# Nanobody against a type I restriction enzyme R protein N-terminal domain (Parcubacteria)

Target, type I restriction enzyme R protein N-terminal domain-containing protein from an unclassified Parcubacteria group: MYNLQQTFQLTGFGIFDFSWVLNDKRDDSEDAQARARAKFYFELLEIYDYPPSRVEFDVIAPGRKIADIVVYSDSAHTKPFLVAQCREDWIRDEVFVVECSELMDMARAMQAAYCVCIAGSRRRIVRLADEEDLRVLPAWQG

Starting nanobody, numbered sequentially along the chain: EVQLVESGGGVVQPGGSLRLSCVASRIDYELYLMAWYRQTPGNQRDWLATITRGGRTHYADSVKGRFTVSRDNAKNTVYLQMNSLRPEDTALYYCRDFLFDYWGQGTLVTVSS

This is the structural model for those sequences.
């Protein structure tokens, strides 16, 4: 069983059980949004190799909006790099489209380089400079 | 379009060693997080080990200290070195790519006296 608790405890960001990701199980629990957030956090750390110290949850954005996840380019959390919103897998496609558009506006107001809108298997990754949809995020280079 | 191909399986006695390889079919396909799993008949696939793009590794308790995952990114290859093999390690072994959730077709390892 895969366990990231030691990494999270060292960074102070909390404890997540990622065994369901490693064991290829569907996650349809009553807290689907929290699990979507946890899965994306796993991807940031394990797929893209982003440092836990650069990731923050529930960040207050301009207009008193809340960003689910922000990745910063600096350890002091002053320069947003990526902004993400994670939604439940059952939201309608029309709602997902609106959510992605609103996230792009929020991410621009935060001067981030990327935004990611997620609802289950649906995902949109946007490079904000040219509004290009990407299949992957850039890997962390330091 | 990308195929993962495992190799290196075979028959080995208890206490023996094997080295498995997993190669990506396209040389321009960059390997990100990769993992090894195994499966016995009638059971779900069990996670064994992961290796990140940067080389950080994690292991399931059942194989820690006996198995070592490594990678050679110039060859688009991930390896699983299996030492001190036991009859219960008999299984079909798979590699997995987490970036796009690709799986190989598996390589059979049989540990028998």

Every structure and every outcome below was computed; no measured affinities support them, so they should be read as predictions.

1. The first swap was R53D, in CDR2 of the nanobody. R53 sat at the rim of the interface, only just within reach of the target's A139. Against the starting design, R53D is predicted to impair binding, so R53 stayed. D53 made no lasting contact of its own, and the whole nanobody settled differently on the target. Its Y32 gained V136, but L33 lost E46, and L99 lost both Y48 and V136. One possible reason is charge: the target's E46 and D49 make this area acidic, which should suit an arginine better than an aspartate.

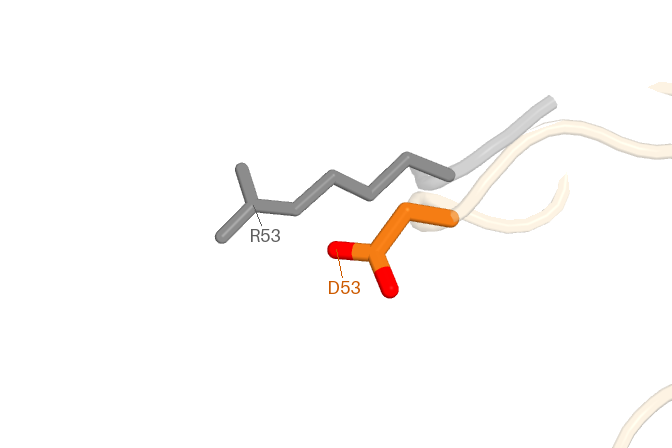
Close-up of R53D with the old binder laid onto the new pose, old side chain gray and new one orange; no target residue, which would be blue, is close enough to be drawn. These views use one predicted model apiece and draw its polar contacts as dashes; the text follows the consensus of the predictions, so the two can differ.

2. Round 2 tried R96V in CDR3. R96 formed a salt bridge with the target's D24, and its side chain hydrogen-bonded to the backbone of V21. The swap is predicted to destabilize the complex severely, and the working design was left unchanged. The model gave no trustworthy placement for the variant, so there are no new contacts to read. Valine has neither the charge nor the polar group to replace what arginine was doing, which probably contributed.

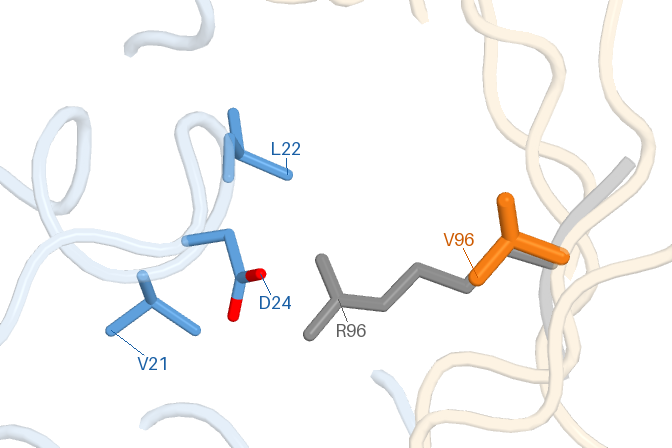
Close-up of R96V, with the variant laid onto the earlier design's pose, near target residues V21, L22 and D24.

3. Next came G54S, in CDR2. G54 lay close to the target's D49 but had little hold on it. The serine is predicted to improve binding, and G54S was carried forward. S54 hydrogen-bonded to D49 through both its backbone and its side chain. The likely gain is a small polar group placed beside an acidic residue that had been left largely unused at this position.

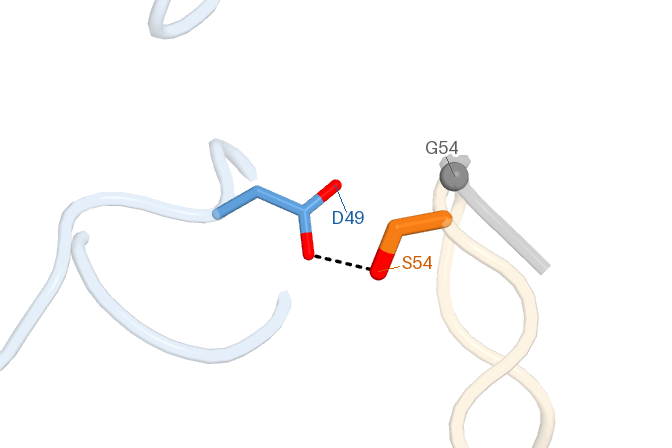
Close-up of G54S beside target residue D49.

4. Round 4 made the swap L33I, in CDR1. L33 was buried against the target's F42, E46 and I47. Although the change looks mild, it is predicted to impair binding badly, and L33 was kept. No reliable pose came out, so the contacts cannot explain the result. Isoleucine is as greasy as leucine and about the same size, so lost hydrophobicity is not a good explanation; the different shape of the side chain may matter here.

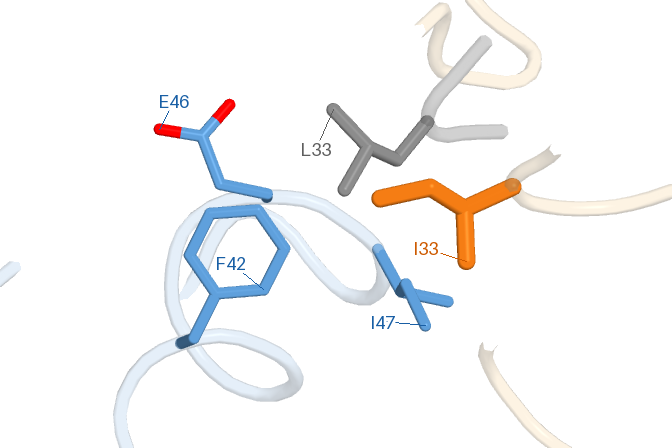
Close-up of L33I near target residues F42, E46 and I47.

5. S54N revisited the serine gained in round 3, whose backbone and side chain both hydrogen-bonded to the target's D49. Asparagine is predicted to destabilize the complex relative to the working design, which kept S54. N54 still rested against D49, but neither hydrogen bond remained, and a new contact between the nanobody's R53 and A139 did not make up for them. The larger side chain may simply fit less well in this spot than serine.

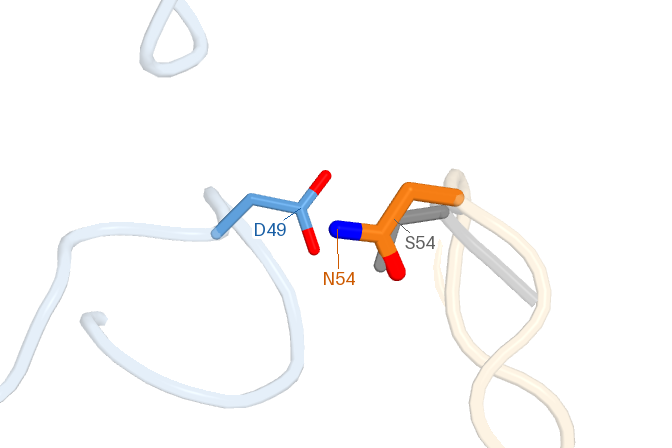
Close-up of S54N beside target residue D49.

6. Round 6 combined three swaps: Y32L in CDR1, T50Y in CDR2 and L99V in CDR3. Y32 had packed on the target's I47 and Y48, T50 had only grazed L22, and L99 had lain against Y48 and V136. Together they are predicted to improve binding, and all three entered the working design. The nanobody shifted on the target. L32 kept I47 and Y48 and added V136. Y50 packed on L22, F42 and E46 and hydrogen-bonded to E46. V99 touched E43, while its backbone hydrogen-bonded to K39 and R123. Elsewhere, the nanobody's D28 and Y29 reached R135, while S54 lost its side-chain bond to D49. A large aromatic with a hydroxyl looks well suited to the mixed greasy and acidic surface at position 50, but this round cannot say which swap deserves the credit.

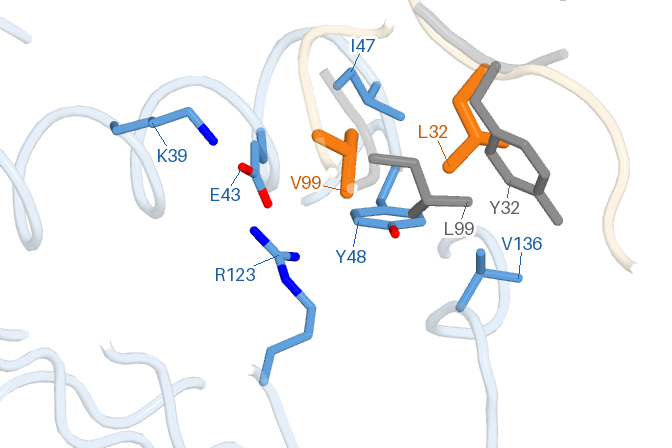
Close-up of L99V and Y32L near target residues K39, E43, I47, Y48, R123 and V136.

7. F98I changed a central CDR3 residue. F98 packed on the target's V21, L22, K39, F42 and E43, and its backbone hydrogen-bonded to K39. The swap is predicted to impair binding, so F98 stayed. I98 kept the backbone bond but none of the packing, and contacts from D28 and Y29 to R135 disappeared as well. Isoleucine is smaller and not aromatic, so it probably covers too little of this greasy surface.

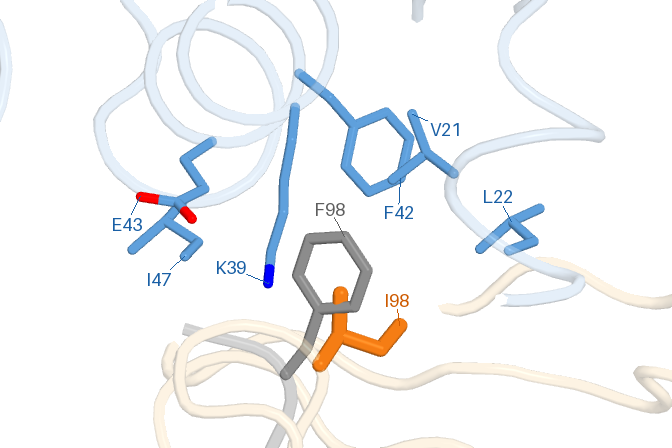
Close-up of F98I near target residues V21, L22, K39, F42, E43 and I47.

8. Three swaps were made together in round 8: L32W, R96Y and V99W. L32 packed on the target's I47, Y48 and V136, and V99 held K39 and R123 through its backbone and touched E43. R96, in the shifted pose, now sat near K39, a residue of like charge. The trio is predicted to destabilize the complex strongly, and none was kept. No dependable pose was produced. Two added tryptophans may be too bulky for this interface, but the three effects cannot be separated.

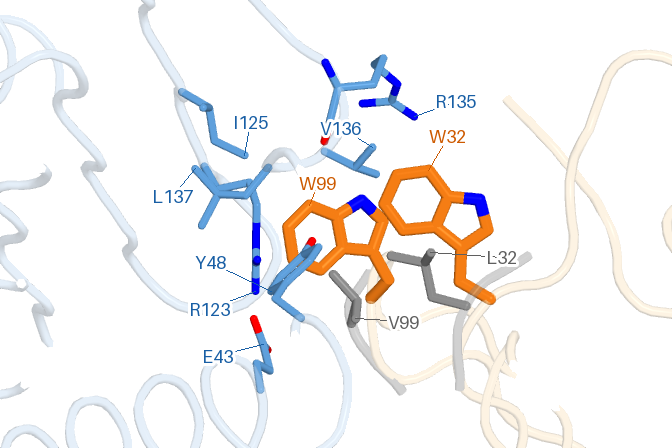
Close-up of V99W and L32W, with the variant laid onto the earlier design's pose, near target residues including E43, Y48, R123, R135 and V136.

9. F98P returned to the phenylalanine described in round 7, with its broad packing and its backbone bond to the target's K39. Proline is predicted to impair binding, and F98 remained in the working design. P98 touched only L22, and the bond to K39 was gone; the nanobody's W47 gained S19, while Y29 lost R135. The small, non-aromatic ring likely leaves much of the surface under F98 uncovered.

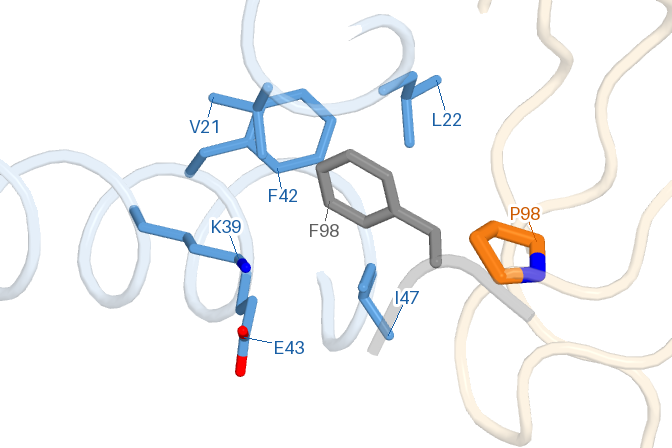
Close-up of F98P near target residues V21, L22, K39, F42, E43 and I47.

10. T52H, in CDR2, replaced a threonine that only brushed the target's E46. The swap is predicted to leave binding about where it was, and T52 was retained. H52 did find new partners, packing on I47 and hydrogen-bonding to its backbone. Why these brought no predicted benefit is not evident from the contacts.

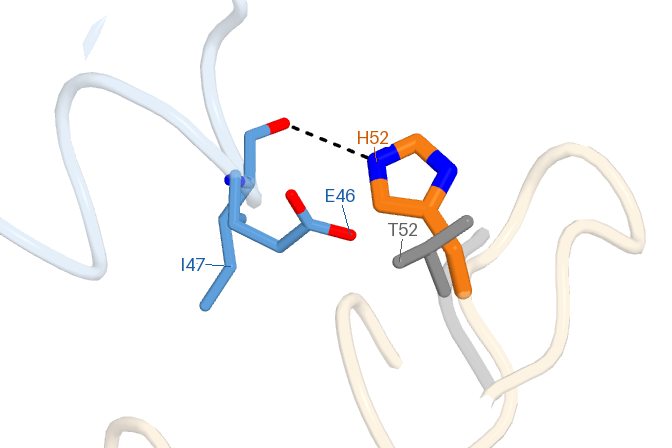
Close-up of T52H near target residues E46 and I47.

11. Round 11 combined L32Y, Y50T and V99I, the first two restoring starting residues. L32 packed on the target's I47, Y48 and V136; Y50 packed on L22, F42 and E46 and hydrogen-bonded to E46; V99 touched E43 and bonded to K39 and R123 through its backbone. The combination is predicted to impair binding greatly, so the working design stood. Y32 lost V136, and T50 was left with a faint touch on L22. I99 packed on I47, Y48 and V136 but gave up both backbone bonds. The nanobody's F98 also lost V21 and K39. Losing the large aromatic at position 50 may be part of the cause, though the swaps were not tested apart.

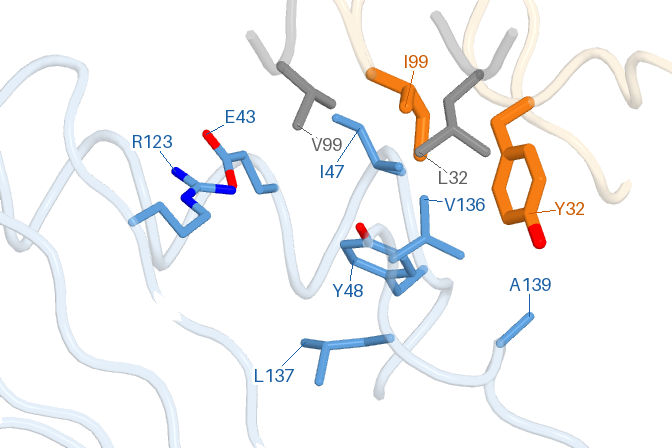
Close-up of V99I and L32Y near target residues including E43, I47, Y48, R123 and V136.

12. F98L put leucine where F98 packed on the target's V21, L22, K39, F42 and E43. It is predicted to destabilize the complex, and F98 was kept. L98 held on to L22 and the backbone bond to K39 but lost the remaining packing. The nanobody's R53 gained I47 and Y48, while D28 lost R135 and F100 lost V136. As with isoleucine, a greasy side chain without the aromatic ring seems to cover too little.

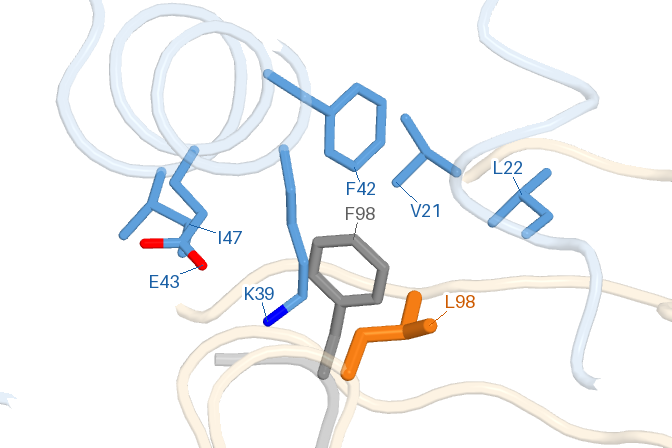
Close-up of F98L near target residues V21, L22, K39, F42, E43 and I47.

13. F100L moved to the next phenylalanine in CDR3, which packed on the target's R123 and V136. This swap is predicted to impair binding, leaving F100 in place. L100 lay against R135 instead, and the nanobody's V99 picked up I47. The flat aromatic ring is probably the better partner for this mixed arginine and valine surface.

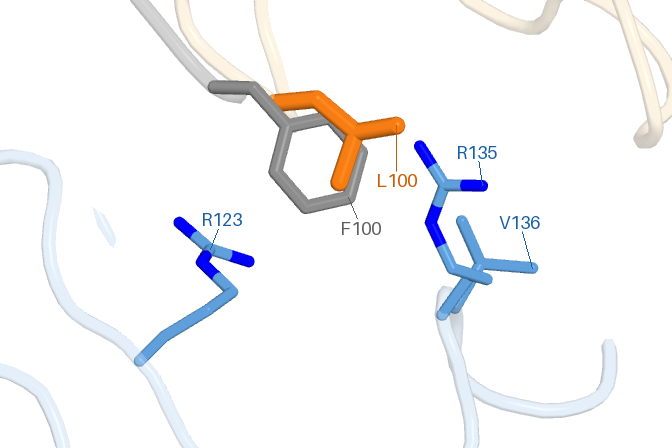
Close-up of F100L near target residues R123, R135 and V136.

14. L33K tested a charged residue at position 33, where the leucine packed on the target's F42 and I47. It is predicted to destabilize the complex drastically, and L33 was retained. Again the model offered no believable pose. Placing a positive charge against two greasy residues is a likely problem.

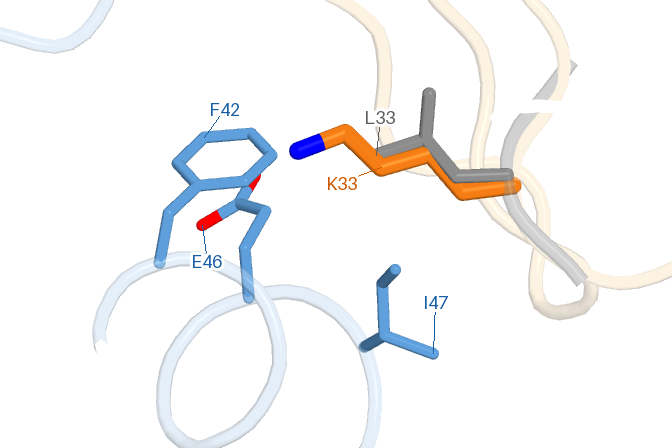
Close-up of L33K, with the variant laid onto the earlier design's pose, near target residues F42, E46 and I47.

15. Y50N altered position 50 alone. Y50 packed on the target's L22, F42 and E46 and hydrogen-bonded to E46. The swap is predicted to impair binding heavily, so Y50 stayed. N50 touched only L22. The nanobody's R53 and S54 gained bonds to D49, but R56 lost its bond to the backbone of E46, and F98 lost its backbone bond to K39. Asparagine is polar but small and not aromatic, so it probably cannot replace the tyrosine's packing.

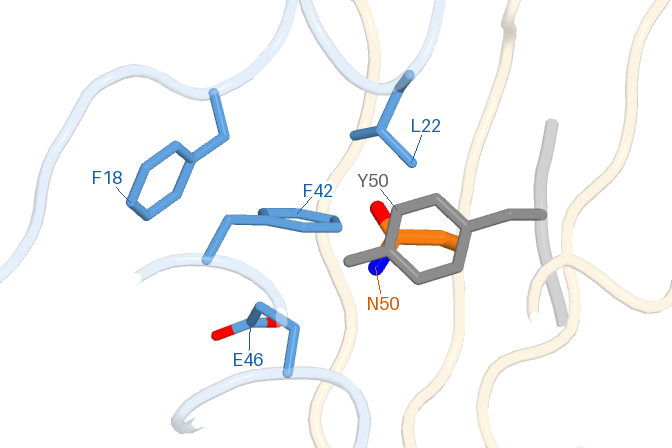
Close-up of Y50N near target residues F18, L22, F42 and E46.

16. Y29W, in CDR1, replaced a tyrosine that packed on the target's R135. The tryptophan is predicted to improve binding, and it joined the working design. Yet W29 had no steady contact with the target. The nanobody's R53 gained Y48, while D28 lost its salt bridge with R135, L32 lost Y48 and F100 lost V136. The listed contacts do not account for the improvement.

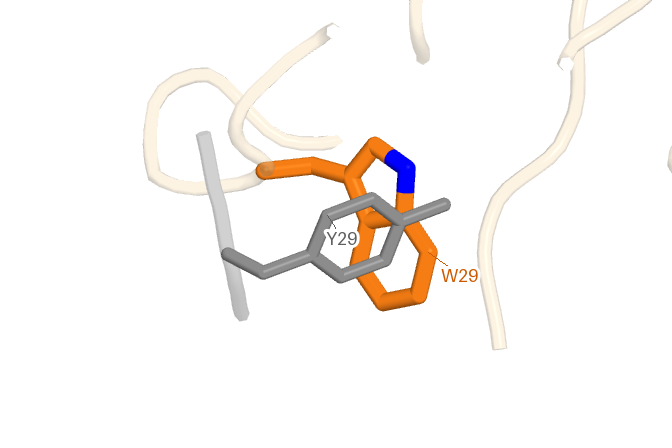
Close-up of Y29W with the old binder laid onto the new pose; no target residue is close enough to be drawn.

The best design overall was the one from round 16, carrying Y29W, Y32L, T50Y, G54S and L99V. It is predicted to bind far better than the starting nanobody.

Final nanobody: EVQLVESGGGVVQPGGSLRLSCVASRIDWELLLMAWYRQTPGNQRDWLAYITRSGRTHYADSVKGRFTVSRDNAKNTVYLQMNSLRPEDTALYYCRDFVFDYWGQGTLVTVSS

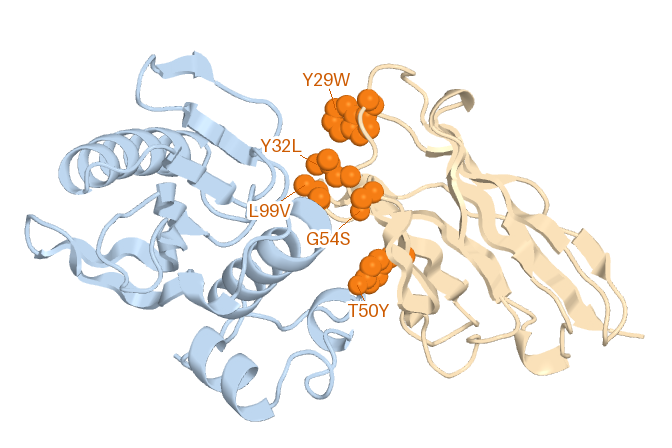
The whole final complex, target pale blue and binder pale orange, with side chains that differ from the start shown as orange spheres.

What this target wants from a binder

The predictions favor a greasy core with polar contacts around it. At the core, the nanobody's F98 covers the target's V21, L22 and F42; isoleucine, leucine and proline all fared worse there, so a large aromatic is the safest choice. L33 packs on F42 and I47 and tolerated neither isoleucine nor lysine. F100 also did better as an aromatic than as leucine. Position 50 favors tyrosine, which combines packing on L22 and F42 with a hydrogen bond to E46; asparagine alone was much worse.

Around that core, the target's D24, E46 and D49 invite positive or small polar groups. R45 and R56 form salt bridges there in the final model, though neither was varied. Serine at 54 beat both glycine and asparagine, and an acid at 53 was unfavorable. R96 should be changed with care: valine failed in the starting context, but the later pose puts the arginine near K39, and tyrosine was tried only alongside other swaps.

Leucine at 32 and valine at 99 belong to the best design, but they were only ever changed in combination, so their separate value is unknown. Tryptophan at 29 helped for reasons the contacts do not show. Above all, the predictions advise against shrinking the central aromatics, putting charge at position 33, or counting a new contact as a gain in itself, as T52H illustrates.